# A helical minibinder against a Carnobacteriaceae superoxide dismutase

The surface covered by this binder was a patch of aromatic and acidic loop residues lying beside a few strands and a short, acidic, cysteine-bearing turn of helix. It belonged to a Carnobacteriaceae protein annotated as superoxide dismutase.

Target sequence: MYQVVTLFGEYEPWWFFEDWKEEIVSFEQFDSFSEANQNYHEKYIKLIGDYENYVTKKHYLTAFWNEEEKRYCEDCEDDIQLFHSIMLLKEEKPMEINHQVGSV

The starting binder was a miniprotein of 77 residues with three helices.

Starting sequence: QRRRSAAEVDALVEAIARRLLPYMLEERPEEFEASEESKRWLLKLLRKHARIAIRKNPGASYEAIIEILKARIRRAQ

Backbone model:
């Protein structure tokens, strides 16, 4: 099973803090990688047009943000950056992309 | 058994967060290319989690809190 997950909150998506699922906005499952990959890129295209800041790690973990979108965090005693993120996961984990010879 | 003052809690939070930051970065070498800005964001989150852990474990030592948070970090991976 593949998942395409959108998130909004205080975490960059690649840290996977224990409570990261509390930030889930949408969660969609697919039997095939092809369908999941298409869905991920459709969401990516929509977000890339709305945000000037983004970083992708491990090919399928992308954080988008605007610097002005911050929230006061009392336990931090400071403002904290908010992120809109998209992930493509396999079995709810980041995919391993193999770049070795013969992997295509 | 002595209760911690607010100032002692603040110092403990900072010490814990500062110790956990390199632990987070060393455990994930590919993620070490985090910008200085991303490291600052991460440090704020570590302070948050440290304060919560102190509050939820009122008798725990510094070392006990460190191990609780390390275990949560390892489990999340």
């Amino acid at each position: 099973m593949y998942q395409v997950v959108t998130l909004f909150g205080e975490y960059e998506p690649w840290w996977f803090f224990e409570d990261w699922k509390e930030e889930i906005v949408s969660f969609e499952q697919f039997d095939s990688f092809s369908e999941a990959n298409q869905n991920y890129h459709e969401k990516y295209i929509k977000l890339i047009g709305d945000y000037e800041n983004y970083v992708t790690k491990k090919h399928y973990l992308t954080a988008f943000w605007n610097e002005e979108e911050k929230r006061y965090c009392e336990d931090c005693e400071d403002d904290i950056q908010l992120f809109h993120s998209i992930m493509l996961l396999k079995e709810e984990k980041p995919m391993e992309i193999n770049h070795q010879v013969g992997s295509v | 058994q002595r209760r911690r003052s607010a100032a002692e809690v603040d110092a403990l939070v900072e010490a814990i967060a500062r110790r956990l930051l390199p632990y987070m970065l060393e455990e994930r070498p590919e993620e070490f290319e985090a910008s200085e800005e991303s490291k600052r964001w991460l440090l704020k989150l570590l302070r948050k989690h440290a304060r919560i852990a102190i509050r939820k474990n009122p008798g725990a030592s510094y070392e006990a809190i460190i191990e609780i948070l390390k275990a949560r970090i390892r489990r999340a991976q």

Every structure and outcome here was computed rather than measured, so the effects on binding are best read as plausible guesses. Each design was made from the best one so far, the parent, and compared with it. All mutations were in the binder.

## Design 1: p.Met24His

With p.Met24His, the binder was predicted to hold the target far less tightly. Met24, in the first helix, had rested against target Trp15 and Phe17, and with histidine there the binder could no longer be placed reliably. A flexible, nonpolar methionine probably fitted those rings better than a shorter, polar imidazole. The parent was kept.

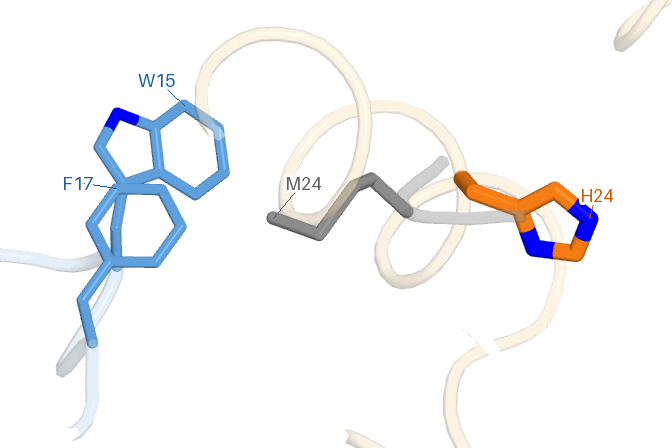
The p.Met24His site beside target Trp15 and Phe17, with the old side chain gray, the new one orange and the target residues blue. Dashes in these pictures mark polar contacts in a single prediction; the text goes by what most predictions agree on, which may be fewer bonds.

## Design 2: p.Leu45Pro

Modelled binding under p.Leu45Pro was severely impaired. Leu45 had reached from the second helix to target Glu10, Tyr11, Phe17 and Ile80, and the variant gave no trustworthy complex. Proline lacks both leucine's reach and the amide hydrogen a helix needs, so packing and backbone may have suffered together. Leucine stayed.

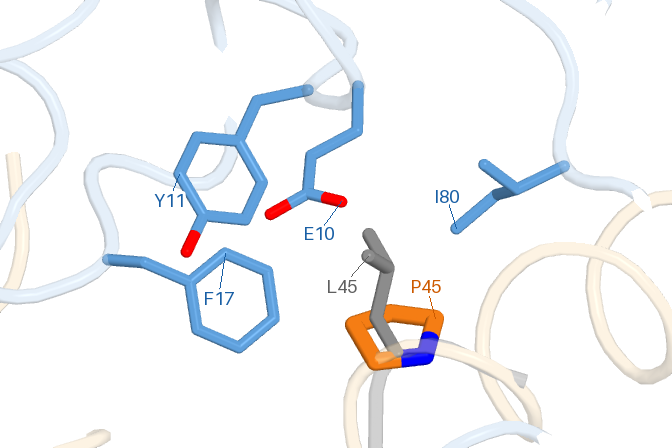
The p.Leu45Pro variant laid onto the parent's pose, with target Glu10, Tyr11, Phe17 and Ile80.

## Design 3: p.Glu37Tyr + p.Lys44Tyr

Under p.Glu37Tyr + p.Lys44Tyr, the predicted interface became much weaker. In the parent's second helix, Glu37 sat near the similarly charged target Glu67, while Lys44 formed a salt bridge with target Asp78 and a hydrogen bond to the backbone of target Asp79. With both tyrosines, the binding mode became uncertain. Losing the lysine's charge was a plausible cause, although this design could not separate the mutations. Neither was kept.

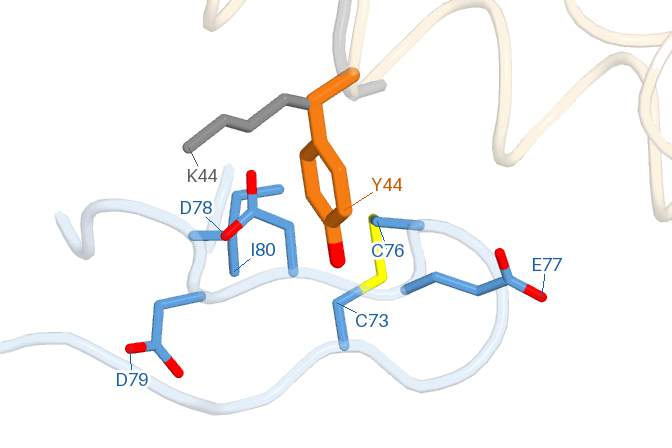
The p.Lys44Tyr site, overlaid on the parent's pose, with target Cys73, Cys76, Glu77, Asp78, Asp79 and Ile80.

## Design 4: p.Arg28Gln + p.Trp41Asn

The pair p.Arg28Gln + p.Trp41Asn seemed to enhance predicted affinity, and it became the parent. In the binder's loop, Gln28 lay against target Trp15 as the arginine had, but exchanged a hydrogen bond to that residue's backbone for one to target Lys58. A neutral amide may have suited that positive neighbour better.

In the second helix, Trp41 had covered target Glu12, Trp65, Gln81 and Phe83, whereas Asn41 left Trp65 and only grazed the others. Binder Phe32 also gained contact with target Trp15, and binder Ala76 with target Glu18. Neither mutation could be credited from this design alone.

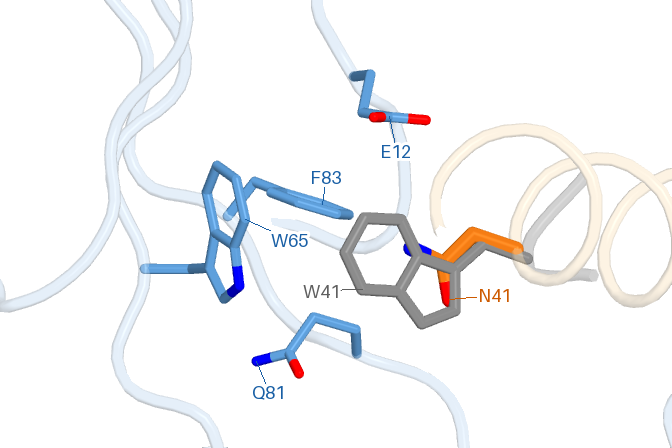
The p.Trp41Asn site with target Glu12, Trp65, Gln81 and Phe83.

## Design 5: p.Ala76Gly

For p.Ala76Gly, the computed verdict was a more stable complex. Ala76, at the end of the third helix, had pressed against target Phe17 and Glu18, while glycine only skimmed these and target Phe16 and Trp20. The binder's terminal Gln77 gained a backbone hydrogen bond to target Lys93, perhaps because glycine let the chain end settle differently. Gly76 was carried forward.

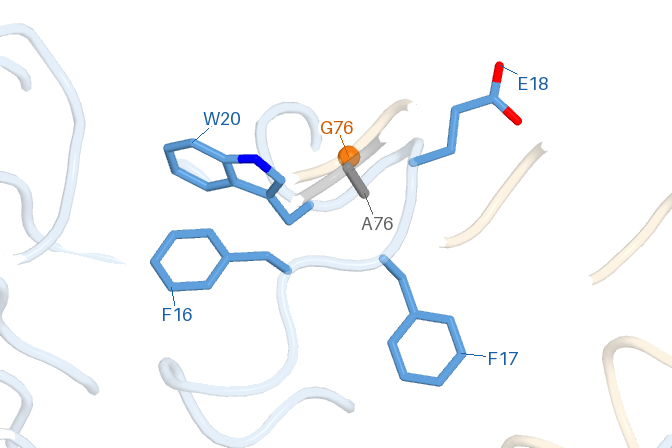
The p.Ala76Gly site with target Phe16, Phe17, Glu18 and Trp20.

## Design 6: p.Arg51His

With p.Arg51His, the modelled binder appeared to bind far less tightly. From the second helix, Arg51 had lain across target Asp75 and Glu77, hydrogen bonding to the former's backbone and forming a salt bridge with the latter. Histidine scarcely reached Asp75 and was presumably too short and too weakly charged. Target Phe17 also lost binder Leu42 and Leu45, though it gained binder Ile73. Arginine stayed.

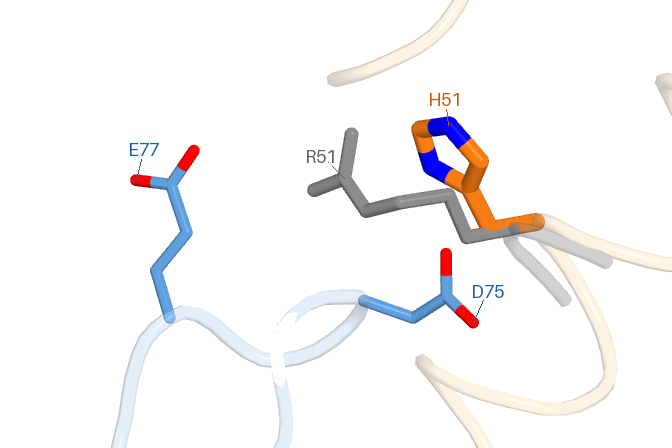
The p.Arg51His site with target Asp75 and Glu77.

## Design 7: p.Gln28Arg

Predicted binding under the reversion p.Gln28Arg was greatly impaired. Arginine recovered its hydrogen bond to the backbone of target Trp15 but gave up the one to target Lys58, which now paired with binder Glu30. Binder Pro29 came away from Lys58, and binder Phe32 from target Trp14 and Lys57. Glutamine probably seated the whole loop better, suggesting that it had contributed in design 4. It was retained.

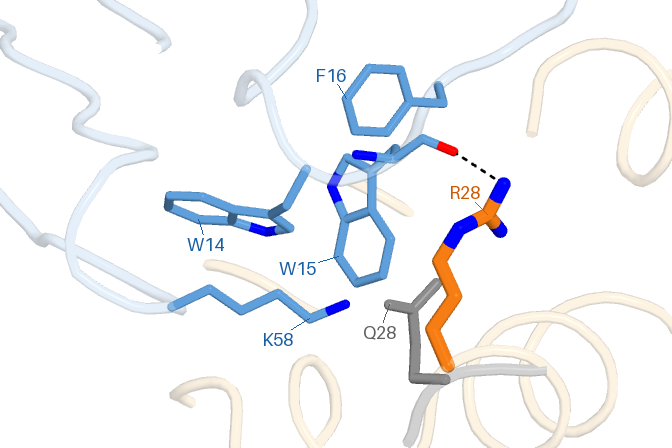
The p.Gln28Arg site with target Trp14, Trp15, Phe16 and Lys58.

## Design 8: p.Asp10Ser

Under p.Asp10Ser, the computed interface became stronger. Asp10, in the first helix, had held a negative charge close to target Glu77, which the neutral serine merely brushed. Relief of that repulsion was the likely benefit, even though binder Pro29 lost contact with target Lys58 and binder Ile52 with target Asp75. This design became the parent.

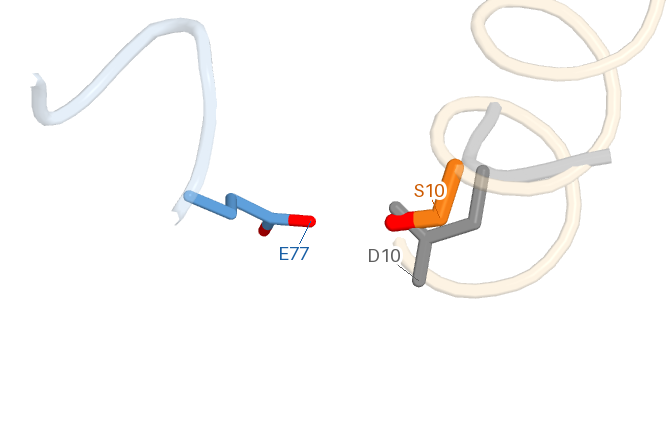
The p.Asp10Ser site with target Glu77.

## Design 9: p.His49Glu + p.Arg75Lys

Together, p.His49Glu + p.Arg75Lys seemed to diminish predicted affinity. Glu49, in the second helix, kept histidine's hydrogen bond to target Tyr11 and its contact with target Phe17, but brought another acid to an acidic surface. Lys75, in the third helix, still touched target Glu18 without arginine's salt bridge. Either change might have outweighed the hydrogen bonds gained elsewhere, and both were dropped.

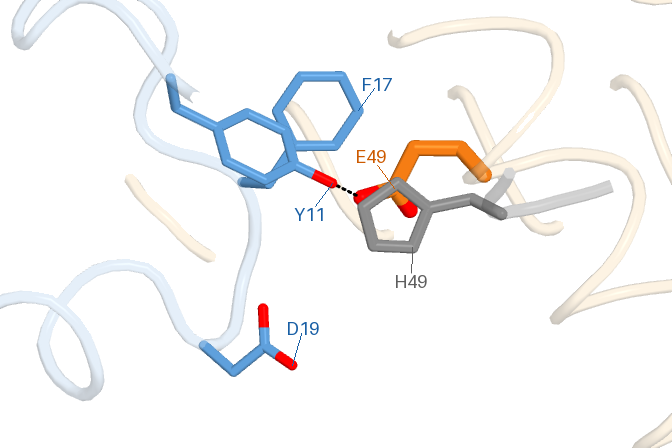
The p.His49Glu site with target Tyr11, Phe17 and Asp19.

## Design 10: p.Arg75Tyr

The mutation p.Arg75Tyr was computed to destabilize binding. Arg75 had lain against target Glu18 in a salt bridge, whereas tyrosine found no consistent partner. As with lysine in design 9, the bridge disappeared, suggesting that arginine's reach and geometry mattered alongside its charge. The parent was unchanged.

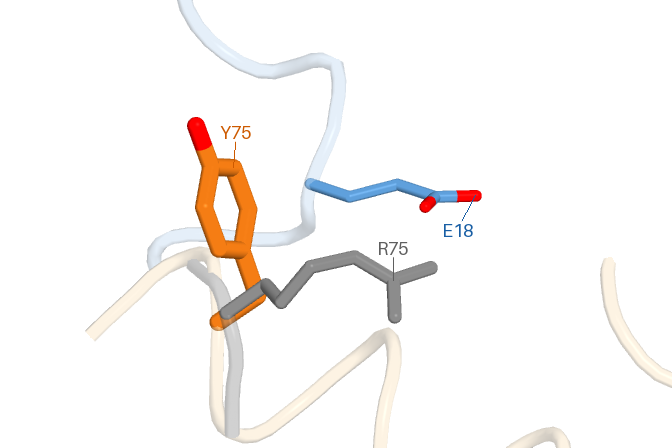
The p.Arg75Tyr site with target Glu18.

## Design 11: p.His49Gln

With p.His49Gln, the binder was predicted to bind less tightly. Glutamine preserved both the hydrogen bond to target Tyr11 and the packing against target Phe17, while farther away target Lys58 exchanged binder Phe32 for Pro29. These contacts did not clearly explain the loss. Histidine, whose ring may simply have fitted better, was kept.

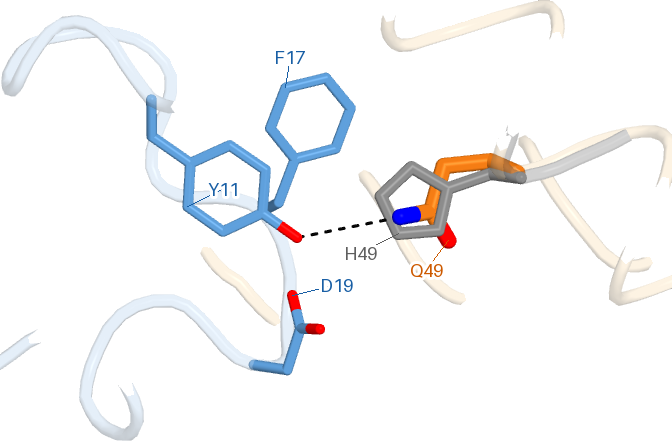
The p.His49Gln site with target Tyr11, Phe17 and Asp19.

## Design 12: p.Asn41Tyr + p.Arg47Ile

Modelled binding under p.Asn41Tyr + p.Arg47Ile was badly impaired. Yet Tyr41 lay against target Ile80, Gln81 and Phe83 and hydrogen bonded to the target backbone at Glu10 and Gln81. In the same helix, Arg47 had only skirted target Asp75, Cys76 and Asp78, and isoleucine just reached Asp75. The contacts did not account for the result, though lost positive charge or added bulk could have mattered. Neither mutation was kept.

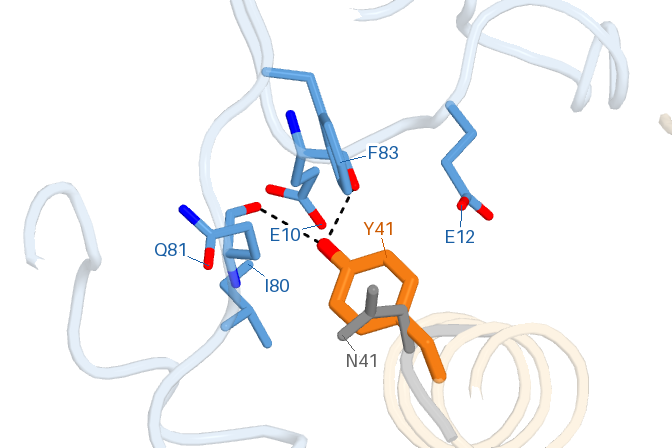
The p.Asn41Tyr site with target Glu10, Glu12, Ile80, Gln81 and Phe83.

## Design 13: p.Glu37Ile

Under p.Glu37Ile, the predicted interface became neither appreciably stronger nor weaker. Isoleucine removed the negative charge near target Glu67 and made no lasting contact of its own. This repulsion apparently cost little, unlike the one at binder position 10. The parent kept Glu37.

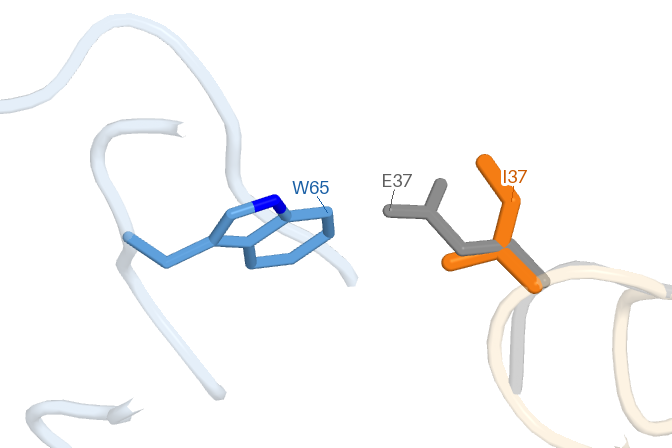
The p.Glu37Ile site with target Trp65.

## Design 14: p.Leu45Tyr

The mutation p.Leu45Tyr seemed to diminish predicted affinity sharply. Tyrosine still met target Tyr11 and Phe17 and found a hydrogen bond to target Asp19, but left target Glu10 and Ile80. Binder Asn41 gained hydrogen bonds, while binder His49 lost its bond to target Tyr11 and binder Gln28 its bond to target Lys58. The ring was probably too large for a site that fitted leucine, which stayed.

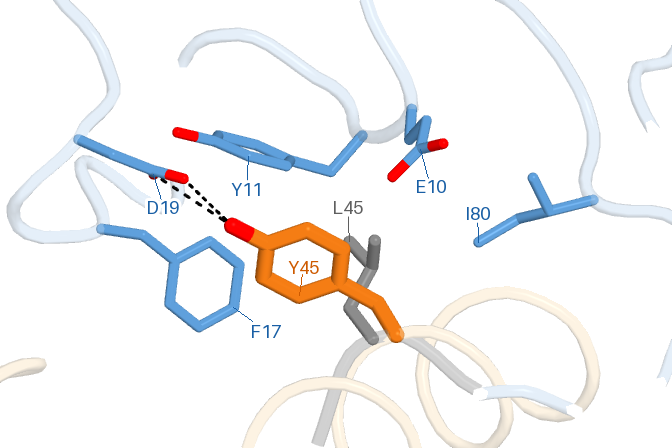
The p.Leu45Tyr site with target Glu10, Tyr11, Phe17, Asp19 and Ile80.

## Design 15: p.Glu31Phe + p.Leu46Tyr

For p.Glu31Phe + p.Leu46Tyr, the computed verdict was a far less stable complex. The binder's loop residue Glu31 had hardly reached target Ile97, whereas Phe31 settled on target Trp15. Tyr46, in the second helix, met target Phe17 as leucine had. However, the binder shifted, pulling its Met24 off both rings and its Leu25 off Trp15. One or both new aromatics may have displaced better packing, and both were discarded.

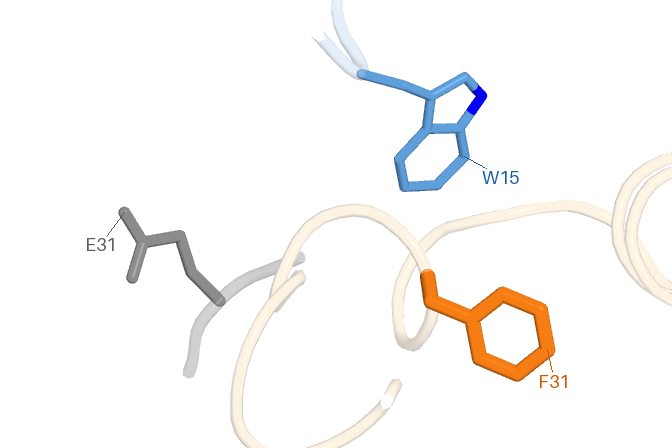
The p.Glu31Phe site with target Trp15, the parent laid onto the variant's pose.

## Design 16: p.Leu45Pro

With p.Leu45Pro, now made in the current parent, the binder was again predicted to bind far less tightly. Leucine had still been nestled among target Glu10, Tyr11, Phe17 and Ile80, and proline again left no dependable binding mode. The mutations accepted since design 2 apparently could not offset the likely damage to helix and packing. The parent stood.

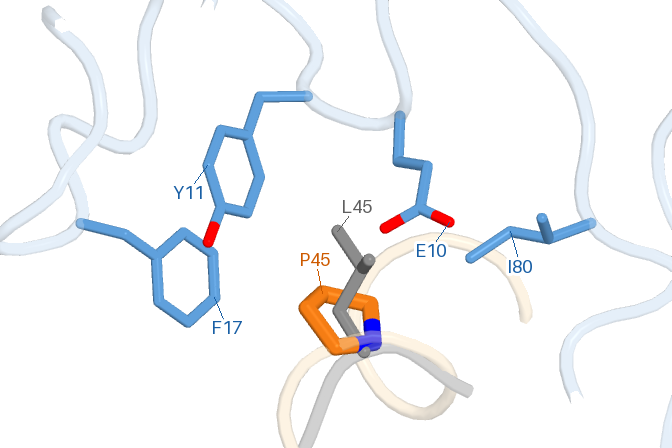
The p.Leu45Pro variant superposed on the parent's pose, with target Glu10, Tyr11, Phe17 and Ile80.

## Design 17: p.Lys44Tyr

Predicted binding under p.Lys44Tyr was impaired. Tyrosine touched target Asp78 and Ile80 and hydrogen bonded to the aspartate, but lost lysine's salt bridge, its contact with target Cys76 and its bond to the backbone of target Asp79. Binder Arg51 also stopped packing against target Glu77. A neutral hydroxyl seemed a poor substitute for the charge, which may partly explain design 3. Lysine was retained.

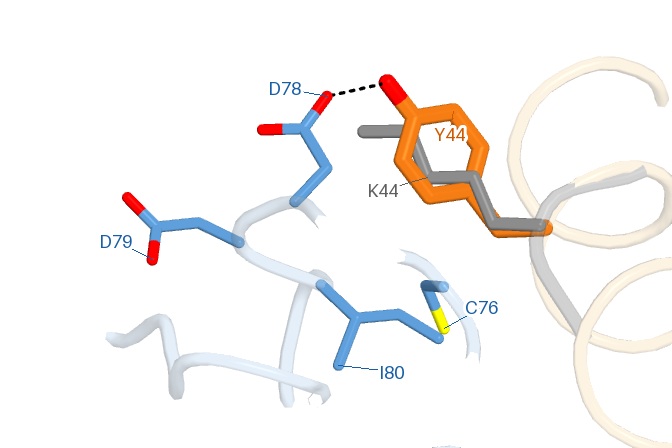
The p.Lys44Tyr site with target Cys76, Asp78, Asp79 and Ile80.

## The best design and what the target favored

The best binder was design 8, carrying p.Asp10Ser + p.Arg28Gln + p.Trp41Asn + p.Ala76Gly. It was predicted to bind far better than the starting design, with a confidently modelled interface.

Final sequence: QRRRSAAEVSALVEAIARRLLPYMLEEQPEEFEASEESKRNLLKLLRKHARIAIRKNPGASYEAIIEILKARIRRGQ

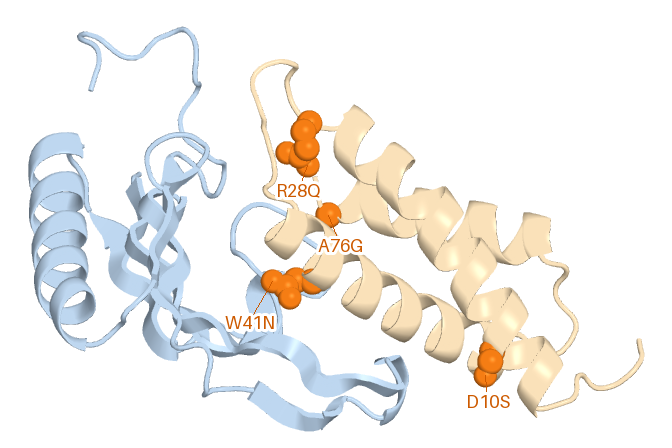
The whole final complex, with the target pale blue, the binder pale orange and side chains that differ from the start as orange spheres.

The predictions favored moderately sized nonpolar side chains over the target's aromatic loop, with binder Met24 on Trp15 and Phe17 and binder Leu45 among Tyr11, Phe17 and Ile80. Beside them, histidine was preferred at binder position 49. Around this core they favored long, positive side chains, pairing binder Lys44 with target Asp78, Arg51 with target Asp75 and Glu77, and Arg75 with target Glu18. Binder Lys48 and Arg55 made further salt bridges but were never varied.

Elsewhere on the binder, the predictions favored neutral serine at position 10, glutamine at 28 facing target Lys58, and glycine at 76. Asn41 came along without being tested alone. They disfavored proline within the second helix, an acid facing target Glu77, the loss of the tested salt bridges, and bulky aromatics that gained contacts at the expense of existing packing.